User: The target is the glycine cleavage system H protein from the Asgard group. Where does this 82-residue minibinder sit on it?

Target: MKINDYEYPDELFYVLGEPGHIWIEILDDNSIKIGVDSYASSRAGAIEFVRTMPIEKRVKKNQVIGTFESGKWVGQIKSPIDGILKEKNTKLKGDPELINSDPYGEGWLLTIEGKTIDTQLEEDEKIVPAGEKLEEYILWRISQE

Starting binder: SGGLLKALYAAKTRNEAIRILAKQFPRHDVEDMEEEVAEKQLAIIKELLSQRPFLSQRDYDGLEYYRIMVEDHIANIRRRRQ

In silico complex, binder last:
Amino acid sequence: MKINDYEYPDELFYVLGEPGHIWIEILDDNSIKIGVDSYASSRAGAIEFVRTMPIEKRVKKNQVIGTFESGKWVGQIKSPIDGILKEKNTKLKGDPELINSDPYGEGWLLTIEGKTIDTQLEEDEKIVPAGEKLEEYILWRISQE
Amino acid sequence: SGGLLKALYAAKTRNEAIRILAKQFPRHDVEDMEEEVAEKQLAIIKELLSQRPFLSQRDYDGLEYYRIMVEDHIANIRRRRQ
Repeated sequence: MKINDYEYPDELFYVLGEPGHIWIEILDDNSIKIGVDSYASSRAGAIEFVRTMPIEKRVKKNQVIGTFESGKWVGQIKSPIDGILKEKNTKLKGDPELINSDPYGEGWLLTIEGKTIDTQLEEDEKIVPAGEKLEEYILWRISQE
Repeated sequence: SGGLLKALYAAKTRNEAIRILAKQFPRHDVEDMEEEVAEKQLAIIKELLSQRPFLSQRDYDGLEYYRIMVEDHIANIRRRRQ
């Protein structure tokens, strides 16, 4: 779907709230991929640095597991699930602007392994698919600019 | 440090002083720290975290992240010496 000028792929889930702006792709029953949505990547400006916790670290839902930084902004990356960090996008060290140019593709951040992924996502009212709740949240964020 | 003292002097309340320290303190380039610097940073981070009732959720979460990153860095330095 498209919300104002921002792309939001229909097959993904999205984290609302604060800080929000994380997309989730379900890879299989036990793993997800995450990244920064197009709104946050656009508003942050050119990303200069991305840092994440080492792989194989155990993480809890809502724990800060990384940051992304531009000249204007420091964004926190929170885990949407309980799990273990399995992969990080090694291209981002040399090319952090992939988050800006391809937020849903080559700009991905981490993969996270977890148990009962569907249940963990369904139980969180701040994690939503593309649709009306996402649109209301993004339009509200734009109005707060 | 002189910048921290000036900020604390300007603070009107203990909560304000804690928030000033928390926002000015988190560092981005942990990987380049020498062990002695990293240990000093960790001690300060732990002191700020002990004031958690006076930290915003964002500042607390950011400090906890930096604590983990600095602890990991110190462990890596010590492992390389062995």

Model: It sits on a patch of strands and loops. From binder helix 4, Tyr65, Ile68 and Met69 gather around target Met53, while Arg58 hydrogen-bonds to target Val74 and Gln76. Binder Asp29 and Asp61 form salt bridges with target Arg51 and Lys78, respectively. All structures and outcomes here come from prediction, not from an assay.

User: Each round mutates the parent, the best binder so far. What about aspartate 29 to glutamate, aspartate 61 to glycine and aspartate 72 to asparagine?

Model: The variant comes out far behind in the prediction, with no reliable placement. Glycine cannot pair with target Lys78 and may loosen helix 4, though the mutations' effects cannot be separated.

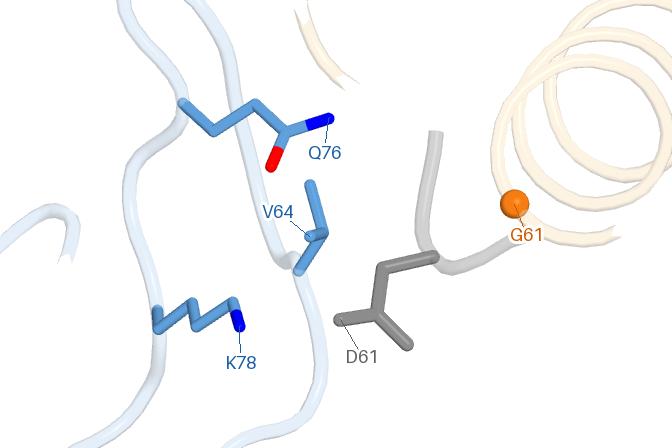
Aspartate 61 to glycine, overlaid on the parent's pose, with the old side chain gray, the new residue orange, and target Val64, Gln76 and Lys78 blue. Here and below, any dashes link polar atoms that lie close in one sampled model; the discussion ignores those that don't recur across predictions.

User: And lysine 46 to glutamate in helix 3, with glutamate 64 to glutamine in helix 4?

Model: This is predicted to diminish binding, and the pose becomes uncertain. Neither original residue touches the target consistently, so contacts don't explain it.

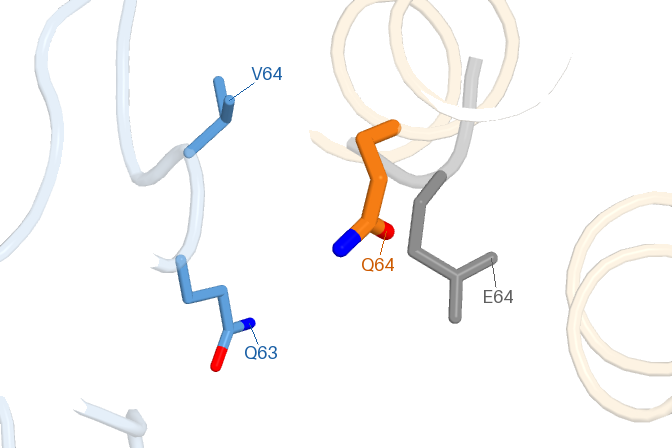
Glutamate 64 to glutamine, near target Gln63 and Val64.

User: Aspartate 61 to methionine, with aspartate 72 to tyrosine?

Model: The pair is predicted to be strongly deleterious, leaving no dependable pose. Both mutations put bulky, uncharged groups where acids lay near target Lys78 and Lys57, probably spoiling the charge match.

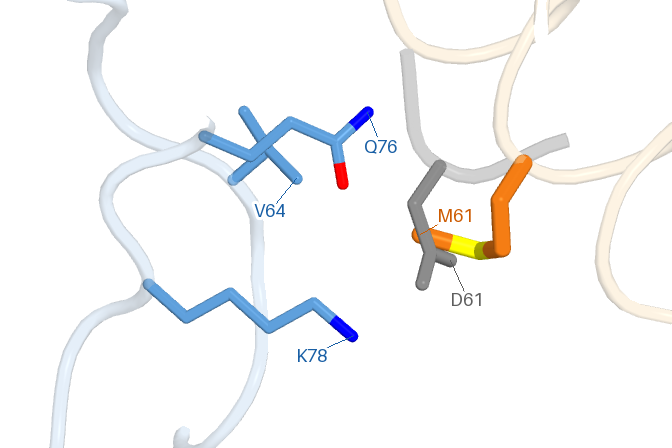
Aspartate 61 to methionine, overlaid on the parent's pose beside target Val64, Gln76 and Lys78.

User: Aspartate 29 to glutamate, arginine 58 to lysine and aspartate 61 to phenylalanine?

Model: Predicted binding diminishes sharply, and the binder finds no clear position. The first two mutations preserve charge, which makes losing the salt bridge to target Lys78 a plausible but unproven cause.

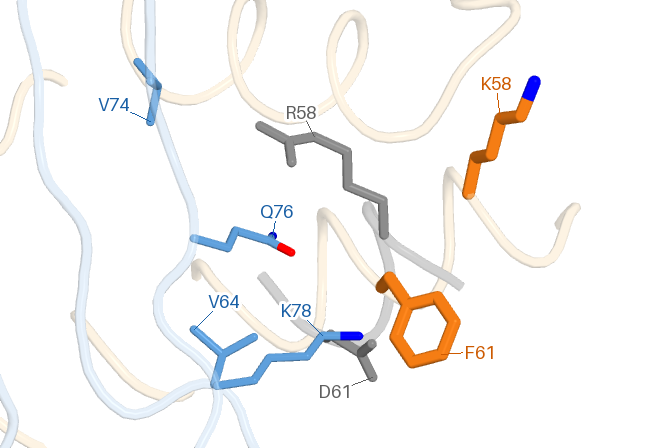
Arginine 58 to lysine and aspartate 61 to phenylalanine, overlaid on the parent's pose near target Val74, Gln76 and Lys78.

User: What of aspartate 29 to asparagine, with aspartate 72 to tyrosine?

Model: It falls far behind in the prediction, its placement unresolved. Asparagine keeps the loop residue's size but lacks the charge that attracts target Arg51. Tyrosine may also fit poorly where binder Asp72 only grazed target Pro54 and Lys57.

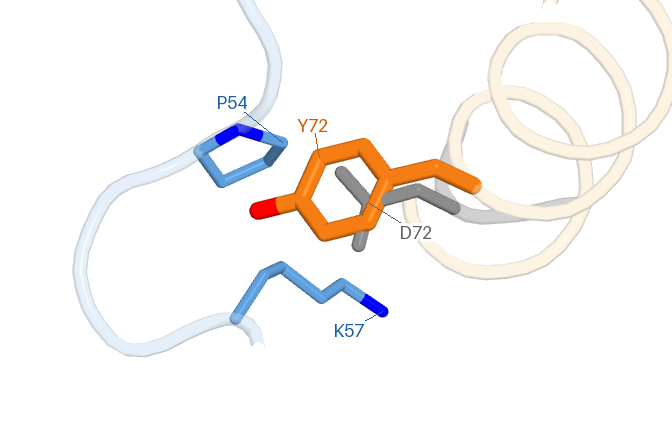
Aspartate 72 to tyrosine, overlaid on the parent's pose by target Pro54 and Lys57.

User: Aspartate 29 to glutamate, methionine 69 to glutamine and aspartate 72 to proline?

Model: These are predicted to diminish binding greatly, and no trustworthy pose emerges. Polar glutamine is probably a poorer partner for target Met53, and proline tends to break helices.

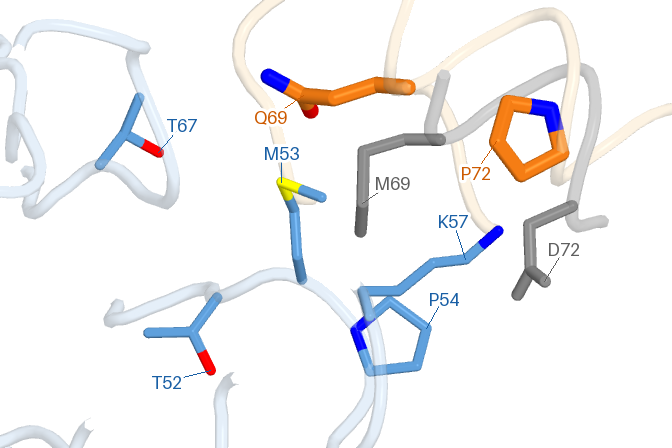
Methionine 69 to glutamine and aspartate 72 to proline, overlaid on the parent's pose near target Met53, Pro54 and Lys57.

User: Isoleucine 68 to aspartate, with aspartate 72 to glutamate?

Model: This round comes out behind in the prediction, with uncertain docking. Isoleucine rested against target Met53, and burying a charge against that nonpolar side chain is likely costly.

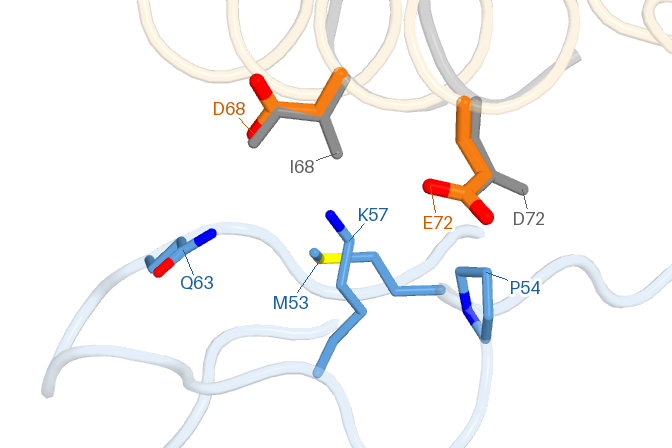
Isoleucine 68 to aspartate and aspartate 72 to glutamate, with target Met53, Pro54, Lys57 and Gln63.

User: Aspartate 29 to isoleucine, arginine 58 to histidine and aspartate 72 to glycine?

Model: A large drop in binding is predicted, without a settled pose. Isoleucine cannot form the salt bridge to target Arg51, and glycine may weaken helix 4, but neither effect is isolated.

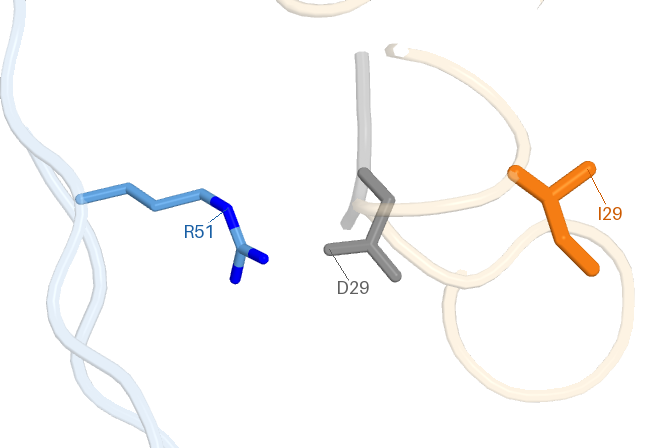
Aspartate 29 to isoleucine, overlaid on the parent's pose beside target Arg51.

User: Proline 26 to valine in helix 2, with arginine 58 to tyrosine?

Model: Together they are predicted to boost binding greatly, and this variant becomes the parent. Proline made no lasting contact, whereas Val26 nestles against target Phe49, Thr67, Phe68 and Glu69 and hydrogen-bonds through its backbone to Arg51. Nearby, binder Ala22 now meets target Val74, and binder Arg27 engages target Phe49 and Arg51.

Binder Tyr58 keeps the hydrogen bonds to target Val74 and Gln76 and adds packing against Trp73. Replacing proline may let helix 2 settle onto the strands, though neither mutation can take sole credit.

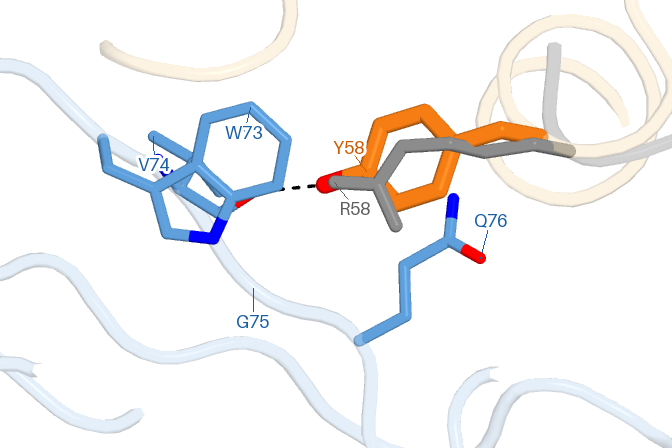
Arginine 58 to tyrosine, with target Trp73, Val74, Gly75 and Gln76.

User: Phenylalanine 25 to leucine, with aspartate 61 to asparagine?

Model: Against the new parent, this comes out far behind in the prediction and cannot be placed reliably. Binder Phe25 only brushed target Arg51 and Thr67, so the missing charge opposite target Lys78 seems the likelier cause.

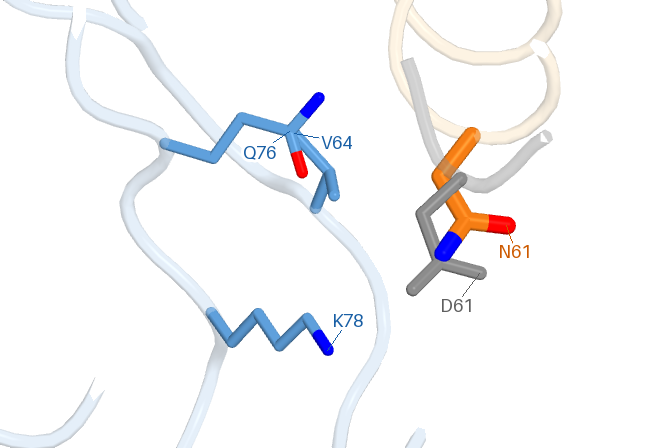
Aspartate 61 to asparagine, near target Val64, Gln76 and Lys78.

User: Arginine 27 to methionine, with methionine 69 to valine?

Model: The combination is predicted to be highly deleterious. Binder Arg27 lay against target Phe49, bonded through its backbone to Arg51 and paired with Glu69; methionine hardly reaches them. Binder Met69 covered target Met53 and Pro54, while the shorter valine just skims Met53. Packing also slips at binder Ala22, Val26 and Asp61, suggesting that the whole interface loosens.

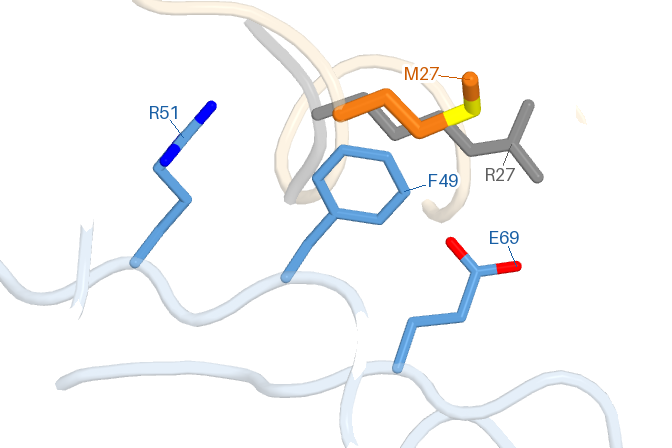
Arginine 27 to methionine, with target Phe49, Arg51 and Glu69.

User: Valine 26 to alanine, arginine 27 to methionine and tyrosine 65 to lysine?

Model: Binding is predicted to diminish steeply, and the pose is undetermined. Binder Tyr65 spread across target Met53 and the stretch from Val64 to Thr67, a surface lysine would probably cover poorly. Alanine also offers less packing than valine, and methionine cannot pair with target Glu69.

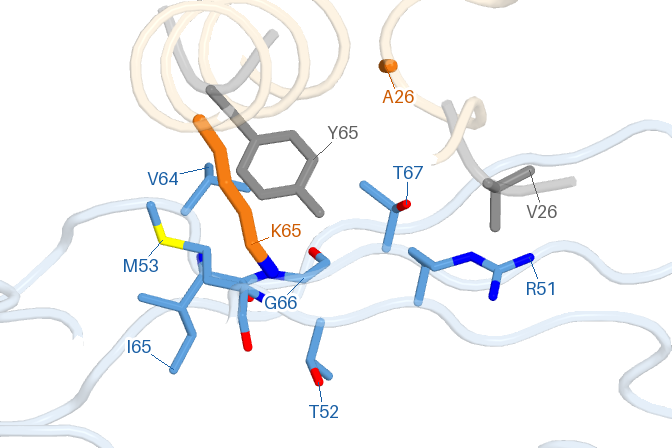
Valine 26 to alanine and tyrosine 65 to lysine, overlaid on the parent's pose near target Arg51, Met53, Val64 and Thr67.

User: Arginine 27 to serine, aspartate 29 to threonine and tyrosine 58 to asparagine?

Model: The prediction puts this far behind, with no convincing placement. It removes the charges that paired with target Glu69, Arg51 and Lys93, plus the ring lying against target Trp73 and Gln76. Any of these losses could matter.

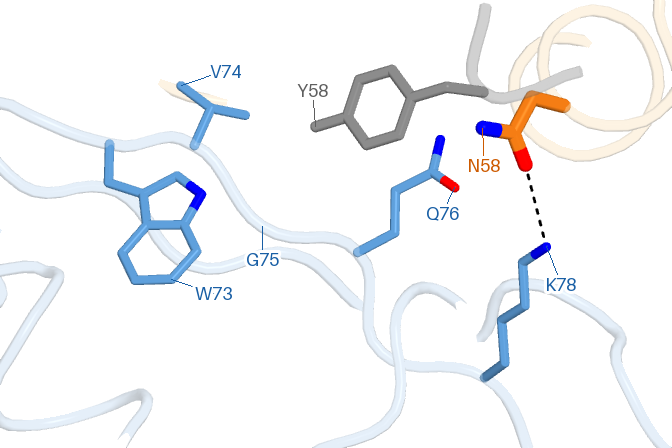
Tyrosine 58 to asparagine, near target Trp73, Val74 and Gln76.

User: Glutamate 36 to aspartate and phenylalanine 54 to glutamate in helix 3, with isoleucine 68 to valine?

Model: This comes out ahead in the prediction, and all three mutations carry forward. Valine rests on target Met53 as isoleucine did, and the helix 3 positions have no regular target contact before or after. The contacts leave the gain unexplained.

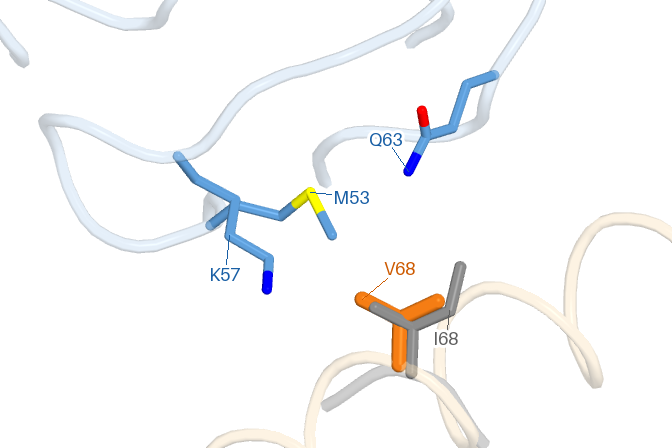
Isoleucine 68 to valine, with target Met53, Lys57 and Gln63.

User: Lysine 40 to glutamate, with lysine 46 to glutamate?

Model: These are predicted to be neutral, so the parent stays. Neither helix 3 position engages the target with either charge, which may be why the reversals are tolerated here.

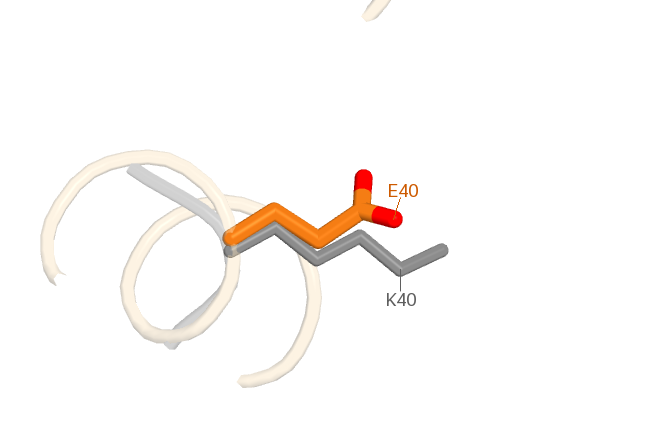
Lysine 40 to glutamate, with no target residue close enough to draw.

User: Asparagine 15 to glutamate, lysine 40 to glutamate and glutamate 47 to asparagine?

Model: The variant comes out about level in the prediction and is not kept. These positions in helices 2 and 3 make no sustained target contact in either design.

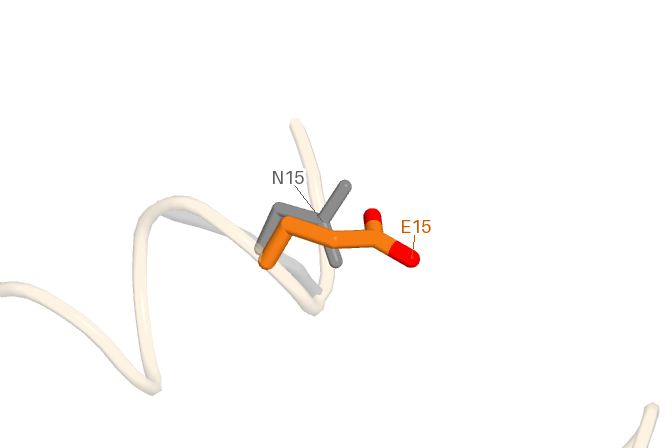
Asparagine 15 to glutamate, with no target residue within drawing range.

User: Aspartate 29 to proline, valine 30 to alanine and glutamate 47 to asparagine?

Model: This is predicted to be deleterious, so the parent stands. Binder Asp29's salt bridges to target Arg51 and Lys93 vanish, and Pro29 and Ala30 merely graze Arg51. Binder Phe25, His28 and Met69 gain contacts with that arginine, but binder Ala22, Val26 and Arg27 lose some of their hold on the target. The rearrangement apparently fails to compensate.

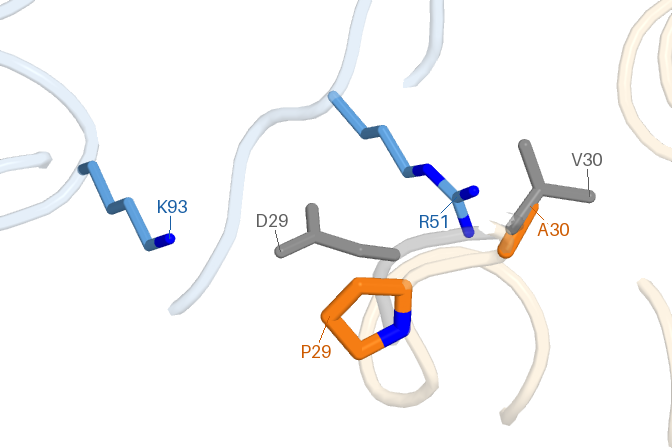
Aspartate 29 to proline and valine 30 to alanine, with target Arg51 and Lys93.

User: Which design is best overall?

Model: The one combining proline 26 to valine, glutamate 36 to aspartate, phenylalanine 54 to glutamate, arginine 58 to tyrosine and isoleucine 68 to valine. It comes out far ahead of the start in the prediction, with a confidently modelled interface.

Final binder: SGGLLKALYAAKTRNEAIRILAKQFVRHDVEDMEEDVAEKQLAIIKELLSQRPELSQYDYDGLEYYRVMVEDHIANIRRRRQ

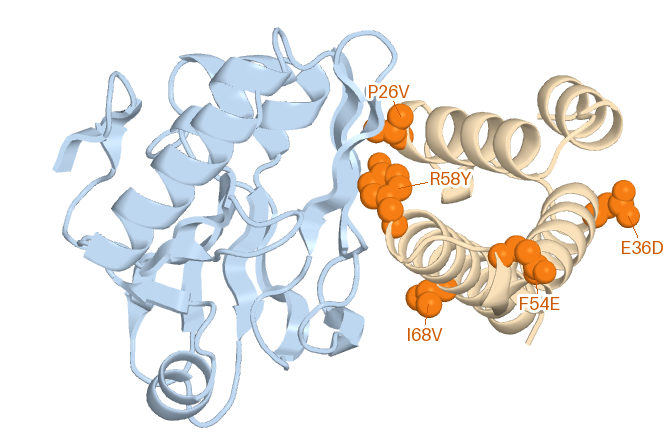
The final complex, with the target pale blue, the binder pale orange and side chains that differ from the start as orange spheres.

User: So what does this target want from a binder?

Model: The predictions favor two packing patches edged by complementary charges, though mutations always came in groups, so individual preferences are inferred. On binder helix 2, they favor a compact nonpolar Val26 against target Phe49, Phe68 and Val74, with Ala22 alongside. On helix 4, they favor aromatic Tyr65 and nonpolar Val68 and Met69 around target Met53, plus Tyr58 hydrogen-bonding to target Val74 and Gln76.

Around these patches, binder Asp29 pairs with target Arg51 and Lys93, binder Asp61 with target Lys78, and binder Asp72 with target Lys57. Binder Lys23 and Arg27 meet target Glu69.

Every variant replacing binder Arg27, Asp29, Asp61 or Asp72 falls behind, so the predictions favor keeping them. They also argue against polar or charged groups facing target Met53, and against glycine or proline at the contact positions of helix 4.